Interviewer: A phenylalanine on a strand, near a cluster of glutamates, marks this site on the arsenical resistance operon repressor from Eubacteriales.

The target sequence is: MTEELPMVGRLPEFNEAEIRREVKRYKALGDETRLKMFRVLETGEHCVCELMEIFRLNQSLVSHHVKILENAGLVQGQRVGKFVYYHVVDGS

The starting minibinder, 88 residues long, is: MSEEEFLARLSPEEREAYEEIMRIVSQSDSRPLRRQARRMRRFVLRSRRARRGMARALREALERGERDPDEIFYLAYVAALRGARRRQ

A model of the two together, with the target as the first chain:
Amino acid sequence: MTEELPMVGRLPEFNEAEIRREVKRYKALGDETRLKMFRVLETGEHCVCELMEIFRLNQSLVSHHVKILENAGLVQGQRVGKFVYYHVVDGS
Amino acid sequence: MSEEEFLARLSPEEREAYEEIMRIVSQSDSRPLRRQARRMRRFVLRSRRARRGMARALREALERGERDPDEIFYLAYVAALRGARRRQ
Repeated sequence: MTEELPMVGRLPEFNEAEIRREVKRYKALGDETRLKMFRVLETGEHCVCELMEIFRLNQSLVSHHVKILENAGLVQGQRVGKFVYYHVVDGS
Repeated sequence: MSEEEFLARLSPEEREAYEEIMRIVSQSDSRPLRRQARRMRRFVLRSRRARRGMARALREALERGERDPDEIFYLAYVAALRGARRRQ
């Protein structure tokens, strides 16, 4: 399917915004740690402190990874007291 | 497990700490904080190190004059979580 050649002399019209969004999502999940982190979040919401313990990463590294996922629209953060929780965004 | 059965598994010091943390949580009008407290209960049920961590964190926070219930609960939760993690 992805190996098909484009039509001679013309490209199909693309929704460029949709293409950019999809590329960003693939790039966000193109890291072993981030993919595992996303899979953990698919099972339920977690705070940054919990992700630190699950992955044995410090806060800056966890924040780096979840920010990339959030910027790609895959997860969303919410502050609750001193905790920052992340959950998977519906419709992604 | 009933609350009574759970409390009976704690040392006197651990029980005192747990009850103080729950009092702090109950004084909060925060539904998310109460949900988080239920998660902590699971850690302390499973792990003596989690119970000790919770009690130590509460004691240390109160000794330095911490009065913000969100900060007190955060410190206790992180200590319980770390105590519940198995050592390699």

How do they meet?

Designer: All the structures and binding outcomes here are computed predictions, with no experimental measurement behind them. Binder helix 5 lays F73, Y74 and Y77 against that phenylalanine, target F83, and continues past target C49, E50 and E53. From helix 3, binder R35 and R39 form salt bridges with target E45 and E50. Each step makes replacements in the parent, the best binder so far.

Interviewer: What comes of Y to P at position 74?

Designer: Binder Y74 rests against target K82 and F83. Predicted affinity is far lower with proline, and no reliable pose emerges. Proline removes the aromatic ring and probably disturbs helix 5 too.

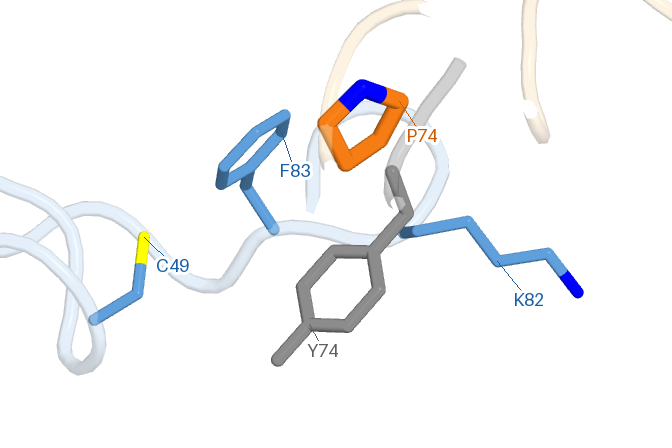
Y to P at position 74 is shown near target C49, K82 and F83, with the old side chain gray, the new one orange and target residues blue. In every panel, a dashed line is a polar contact in that particular model; the text follows the consensus of the predictions, so the two can differ.

Interviewer: And D to A at position 70?

Designer: This helix 5 aspartate touches target G81. Predicted binding is about the same, so the parent stays. The alanine touches target K82 instead, suggesting that the charge is dispensable here.

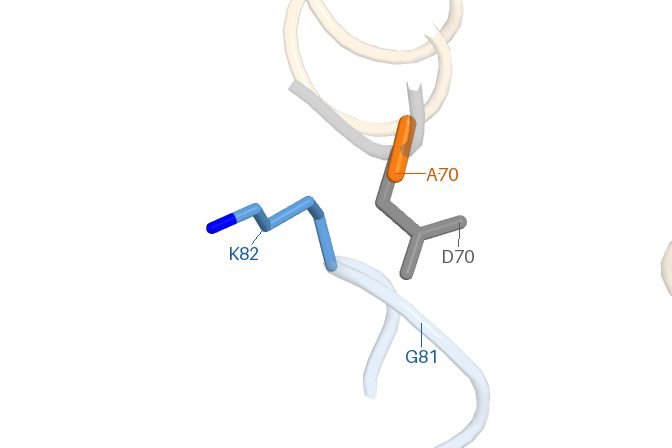
D to A at position 70 appears beside target G81 and K82.

Interviewer: What about L to R at position 81 with Q to N at position 88?

Designer: Binder L81, in helix 5, lies against target E50 and E53, while the terminal Q88 has no lasting contact. The calculation strongly disfavors the pair and cannot place the binder confidently. Despite the nearby acids, leucine's packing may matter more than added positive charge, though neither replacement is isolated.

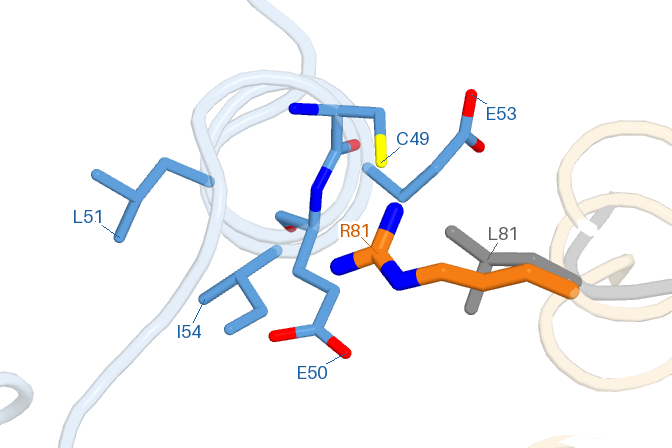
L to R at position 81 is overlaid on the parent's pose near target E50 and E53.

Interviewer: Suppose Y to R at position 74 accompanies V to D at position 78.

Designer: The tyrosine contacts target K82 and F83, and the valine, a helical turn along, covers target C49. Together the replacements are predicted to diminish binding sharply. The pose is uncertain, plausibly because charged groups now occupy a largely nonpolar patch.

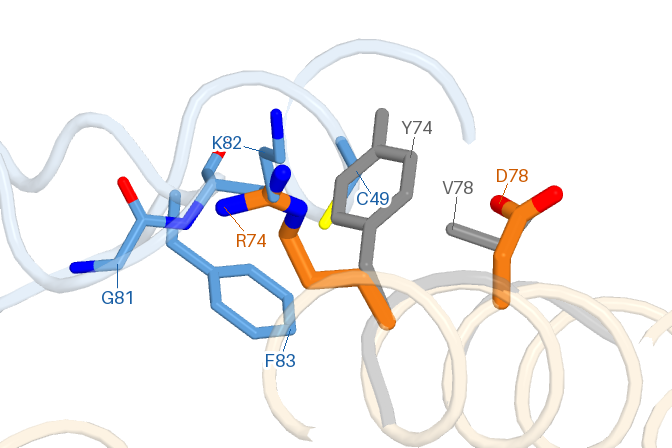
Y to R at position 74 and V to D at position 78 are overlaid on the parent's pose near target C49, K82 and F83.

Interviewer: How does Y to N at position 77 fare?

Designer: Binder Y77 nestles against target C49, E50 and F83 and hydrogen bonds to E50. The modelled interface deteriorates badly, leaving no dependable pose. Asparagine can form hydrogen bonds, but is probably too short to span those residues.

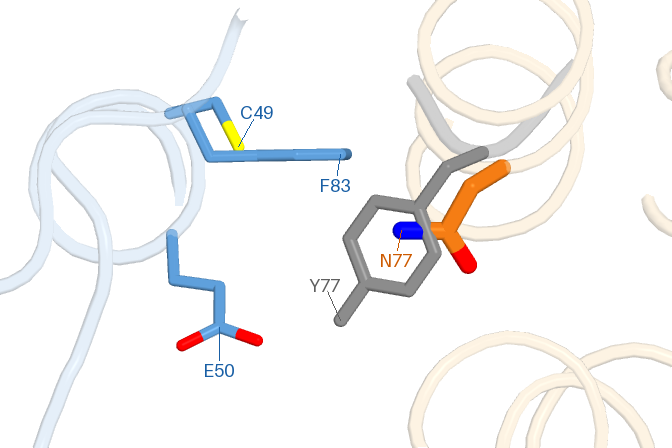
Y to N at position 77 is superimposed on the parent's pose beside target C49, E50 and F83.

Interviewer: Take R to A at position 35 with E to D at position 71.

Designer: Both form salt bridges, binder R35 to target E45 and binder E71 to target K82. Predicted affinity is lower, and the placement is unclear. Weaker charge pairing is a reasonable guess, but this step cannot divide the blame.

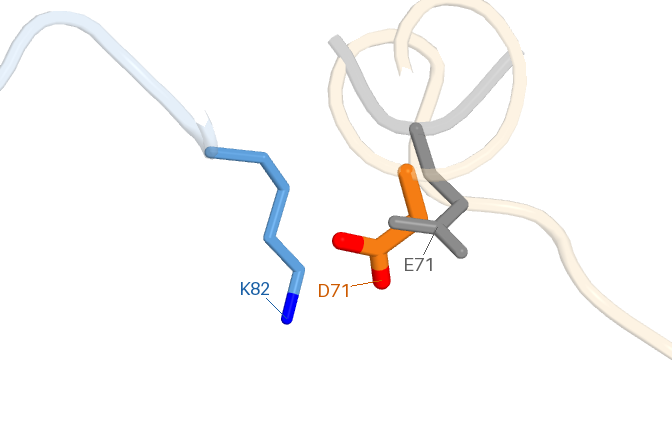
E to D at position 71 is drawn with target K82.

Interviewer: What of R to Y at position 39 plus D to E at position 68?

Designer: Binder R39 pairs with target E50, while D68, in a binder loop, only grazes target K82. This variant is heavily disfavored by the calculation, with no trustworthy pose. Losing the arginine's salt bridge seems the likelier cause.

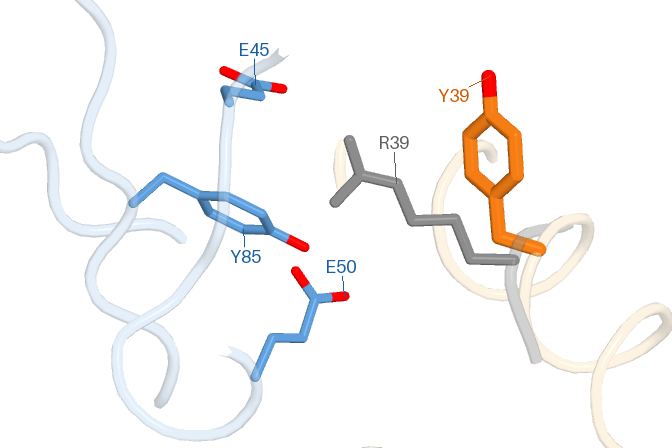
R to Y at position 39 is laid over the parent's pose near target E45, E50 and Y85.

Interviewer: And L to I at position 81 with R to W at position 85?

Designer: The leucine contacts target E50 and E53. The arginine, also in helix 5, bridges to target E53 but sits near the similarly charged target R56. Predicted affinity is much lower. Without a credible pose, contacts cannot say whether isoleucine's branching or tryptophan's bulk is responsible.

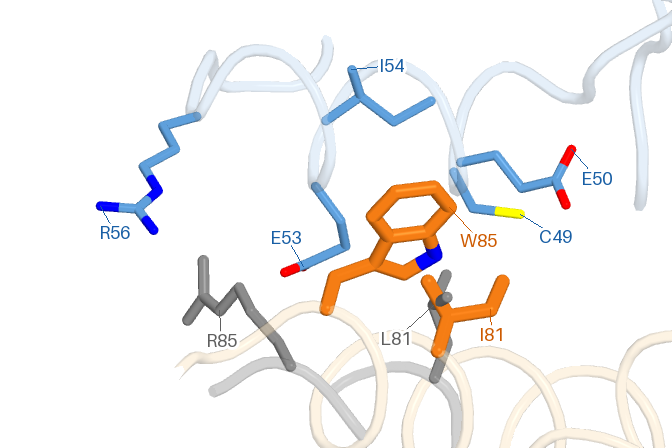
L to I at position 81 and R to W at position 85 appear with target E50, E53, I54 and R56.

Interviewer: What happens with Q to Y at position 36?

Designer: This helix 3 glutamine touches target F83 and hydrogen bonds to target Y85. The replacement is predicted to boost binding, and the variant becomes the parent. The tyrosine lies against target E45, C47 and F83, hydrogen bonding to E45 and the backbone of C47. Its ring probably fills space while carrying the hydroxyl to new partners. Binder R85 also no longer sits close to target R56.

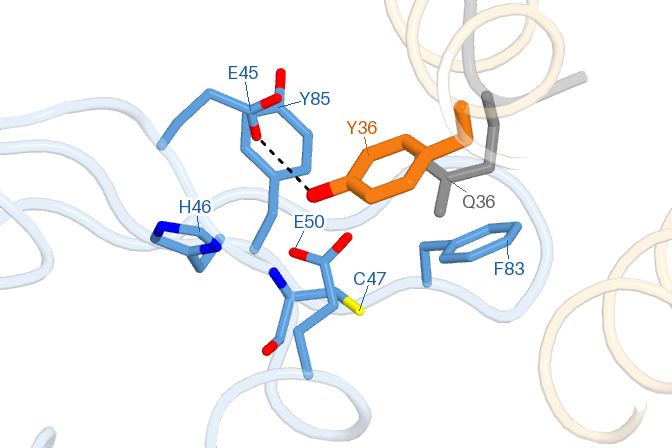
Q to Y at position 36 is shown among target E45, C47, F83 and Y85.

Interviewer: How about D to E at position 68 with R to M at position 85?

Designer: In this parent, D68 brushes target K82, and R85 scarcely reaches target E53 and I54. The modelled interface improves, so both replacements carry forward. Binder M85 settles against target E53 and I54, binder R82 gains packing with that E53, and binder E68 has no stable contact. Methionine's flexible, nonpolar chain is the likelier contributor, though it is not tested alone.

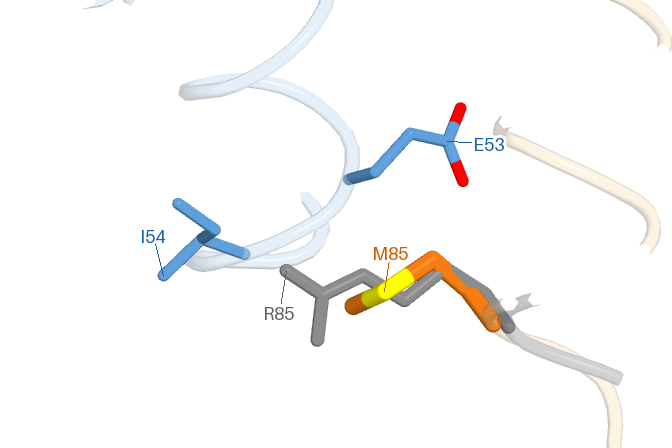
R to M at position 85 appears beside target E53 and I54.

Interviewer: What does Y to P at position 74 do in this parent?

Designer: The tyrosine now touches target C49, K82 and F83. Predicted affinity is again far lower. Proline keeps only the F83 contact, so lost packing and helix strain are both plausible causes.

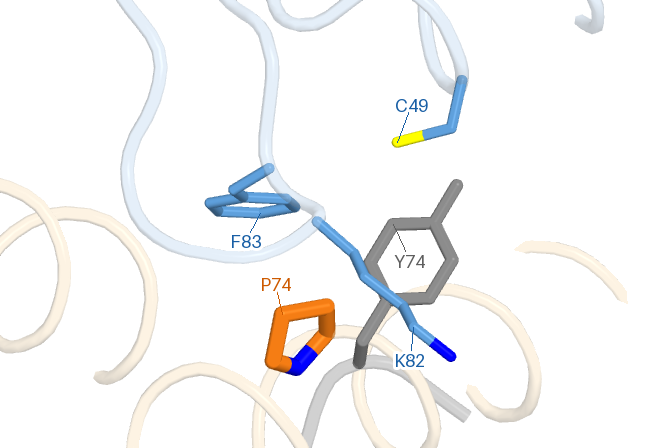
Y to P at position 74 is drawn with target C49, K82 and F83.

Interviewer: Consider P to Q at position 32 with D to A at position 70.

Designer: Binder P32, in helix 3, sits against target V80 and Y85, and binder D70 meets target G81. The calculation strongly disfavors this pair and finds no convincing pose. Since the alanine is tolerated in the starting design, suspicion falls on losing proline's compact nonpolar contact.

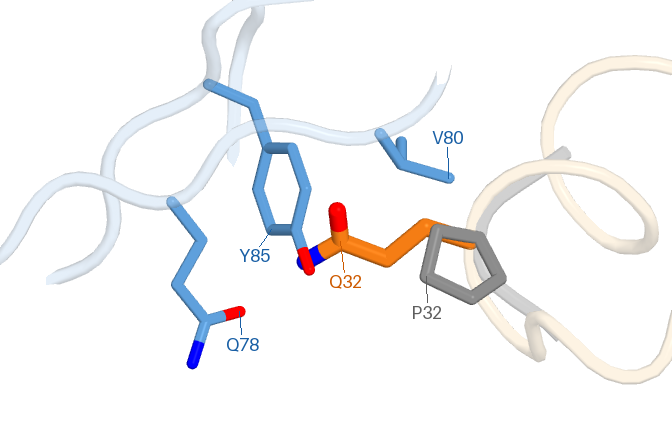
P to Q at position 32 is overlaid on the parent's pose near target Q78, V80 and Y85.

Interviewer: And L to A at position 81 with R to D at position 82?

Designer: The leucine leans on target E50 and E53, and the arginine forms a salt bridge with E53. These replacements are predicted to diminish binding greatly, and the pose is unresolved. Alanine offers less surface and aspartate could repel the glutamate, so either may contribute.

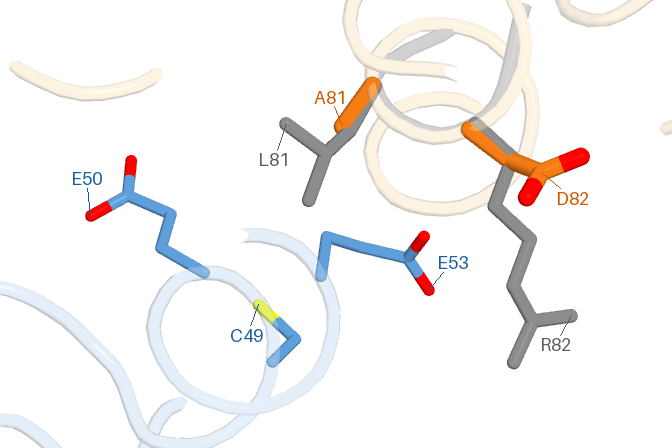
L to A at position 81 and R to D at position 82 are laid over the parent's pose near target C49, E50 and E53.

Interviewer: What follows from R to E at position 49 with Y to P at position 74?

Designer: Binder R49, in helix 4, has no consistent target contact, whereas Y74 meets target C49, K82 and F83. The modelled interface deteriorates severely, with no reliable placement. Judging by its effect alone, the proline could account for that.

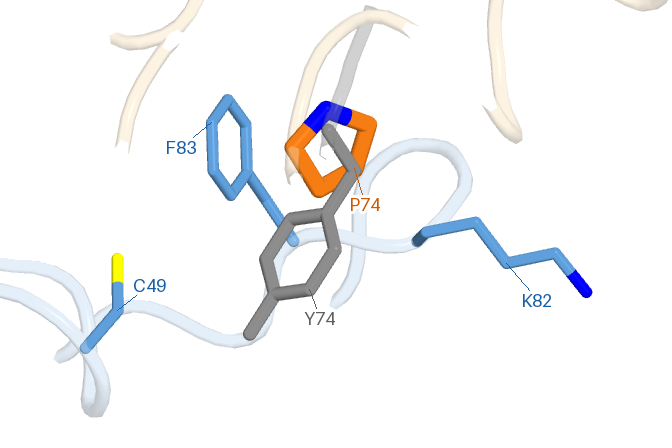
Y to P at position 74 appears against target C49, K82 and F83.

Interviewer: Suppose Y to R at position 36 comes with R to M at position 39.

Designer: Binder Y36 contacts target E45, C47 and F83, and binder R39 now bridges to target E45 and E50. Predicted affinity is much lower. The new R36 takes over those salt bridges, bonds to the backbone of target E45 and touches target Y85. However, binder M39 makes no steady contact, and binder L33 leaves target V80. Relocating the charge apparently cannot substitute for having both ring and arginine.

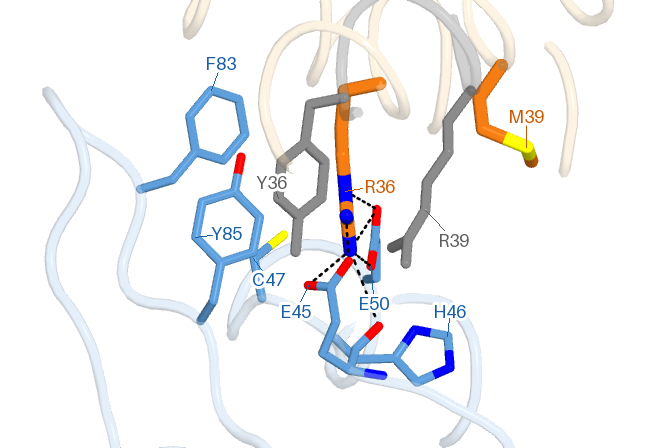
Y to R at position 36 and R to M at position 39 are shown with target E45, C47, E50, F83 and Y85.

Interviewer: What about P to F at position 32 with Y to R at position 74?

Designer: The proline touches target V80 and Y85, and the tyrosine touches target C49, K82 and F83. The combination is strongly disfavored by the calculation and has no clear pose. Phenylalanine may crowd its site, or arginine may be a poor substitute for a ring beside a lysine.

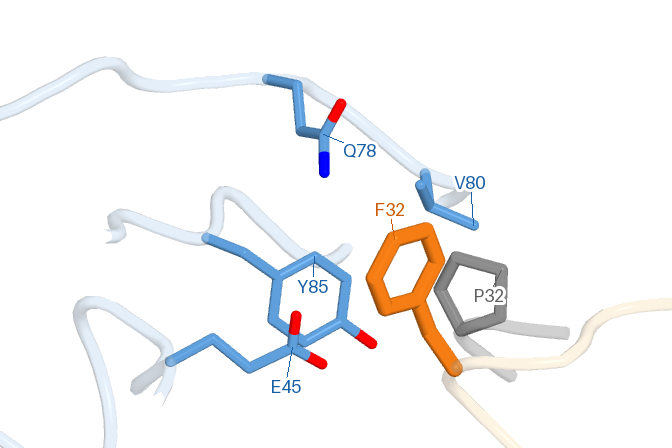
P to F at position 32 is superimposed on the parent's pose near target V80 and Y85.

Interviewer: How does Y to F at position 74 fare with M to R at position 85?

Designer: The tyrosine covers target C49, K82 and F83, and the methionine covers target E53 and I54. Predicted affinity is far lower. Phenylalanine keeps the same partners, but arginine touches only I54, and binder R35 loses its packing against target E45. That hints at position 85, although the missing hydroxyl may matter too.

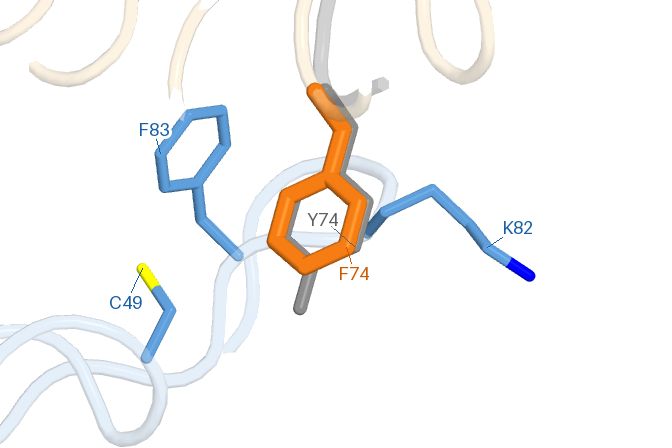
Y to F at position 74 is drawn beside target C49, K82 and F83.

Interviewer: And E to D at position 71 alone?

Designer: This helix 5 glutamate lies against target K82 and forms a salt bridge with it. Predicted binding is essentially unchanged, and the parent stays. Aspartate keeps the contact without the bridge, while target E45 loses its packing with binder R35 and its bridge to binder R39. Those interactions seem dispensable, which points toward the loss of R35 in the earlier pairing.

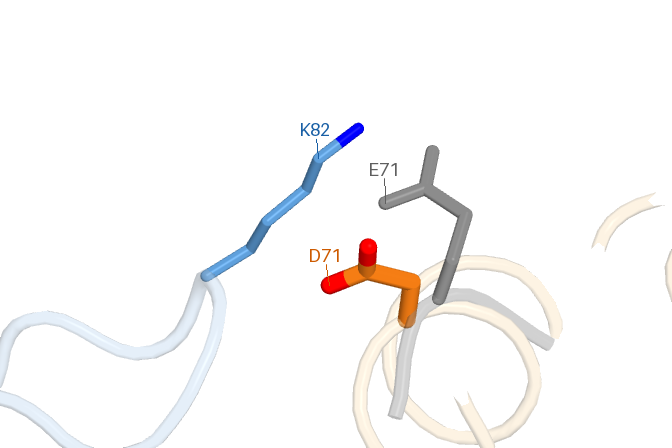
E to D at position 71 appears next to target K82.

Interviewer: What about D to A at position 70 together with E to D at position 71?

Designer: In the parent, D70 touches target G81 and E71 pairs with target K82. Predicted affinity is higher, and both replacements are kept. Binder A70 skims target G81 and F83, while D71 rests on target K82 and hydrogen bonds to its backbone. Target E45 loses the same contacts as in the previous step. Each replacement is neutral alone, albeit in different parents, so perhaps removing the neighboring acid lets the aspartate reach the backbone.

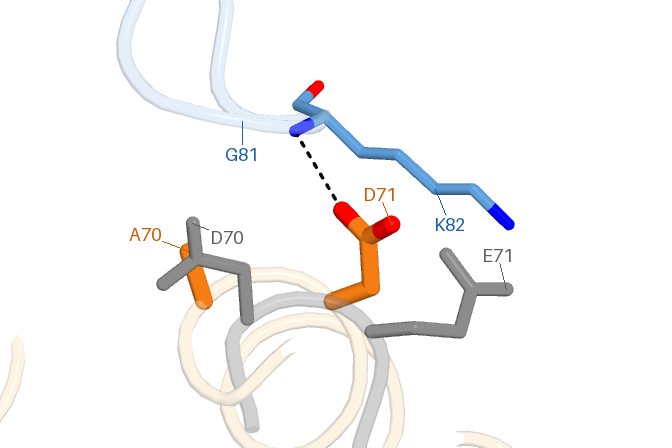
D to A at position 70 and E to D at position 71 are shown with target G81 and K82.

Interviewer: Which design comes out best overall?

Designer: That latest one, carrying Y36, E68, A70, D71 and M85. Its predicted affinity is far higher than the starting design's, and its interface is modelled with confidence.

Its sequence is: MSEEEFLARLSPEEREAYEEIMRIVSQSDSRPLRRYARRMRRFVLRSRRARRGMARALREALERGEREPADIFYLAYVAALRGAMRRQ

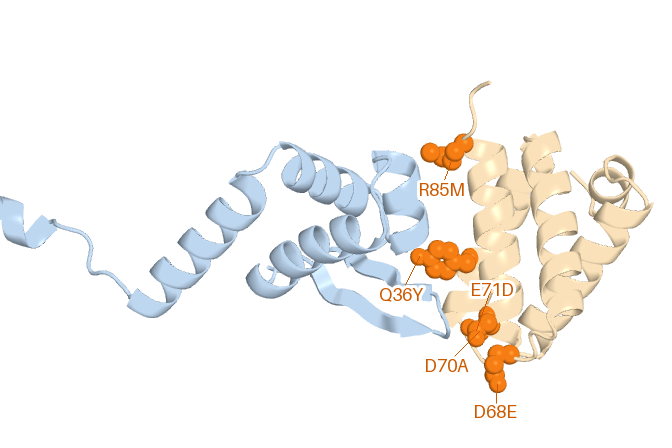
The whole final complex shows the target in pale blue and the binder in pale orange, with side chains that differ from the start as orange spheres.

Interviewer: So what does this target want from a binder?

Designer: The predictions favor aromatic rings around target F83, supplied by binder Y36, F73, Y74 and Y77, although F73 is never varied. Y36 and Y77 also hydrogen bond to the target's glutamates. Binder arginines at 35, 39 and 82 complement target E45, E50 and E53, while nonpolar L81 and M85 cover the target helix and compact P32 meets target V80 and Y85. Support for those arginines and nonpolar residues comes from paired replacements, so it is less certain. Beside the target loop at G81 and K82, the calculation favors binder A70 and D71 together.

The predictions argue against proline at binder position 74 and a short polar residue at 77. They also disfavor combinations that put charges at packing positions 74, 78 and 81, or that remove the arginines facing the target's acids.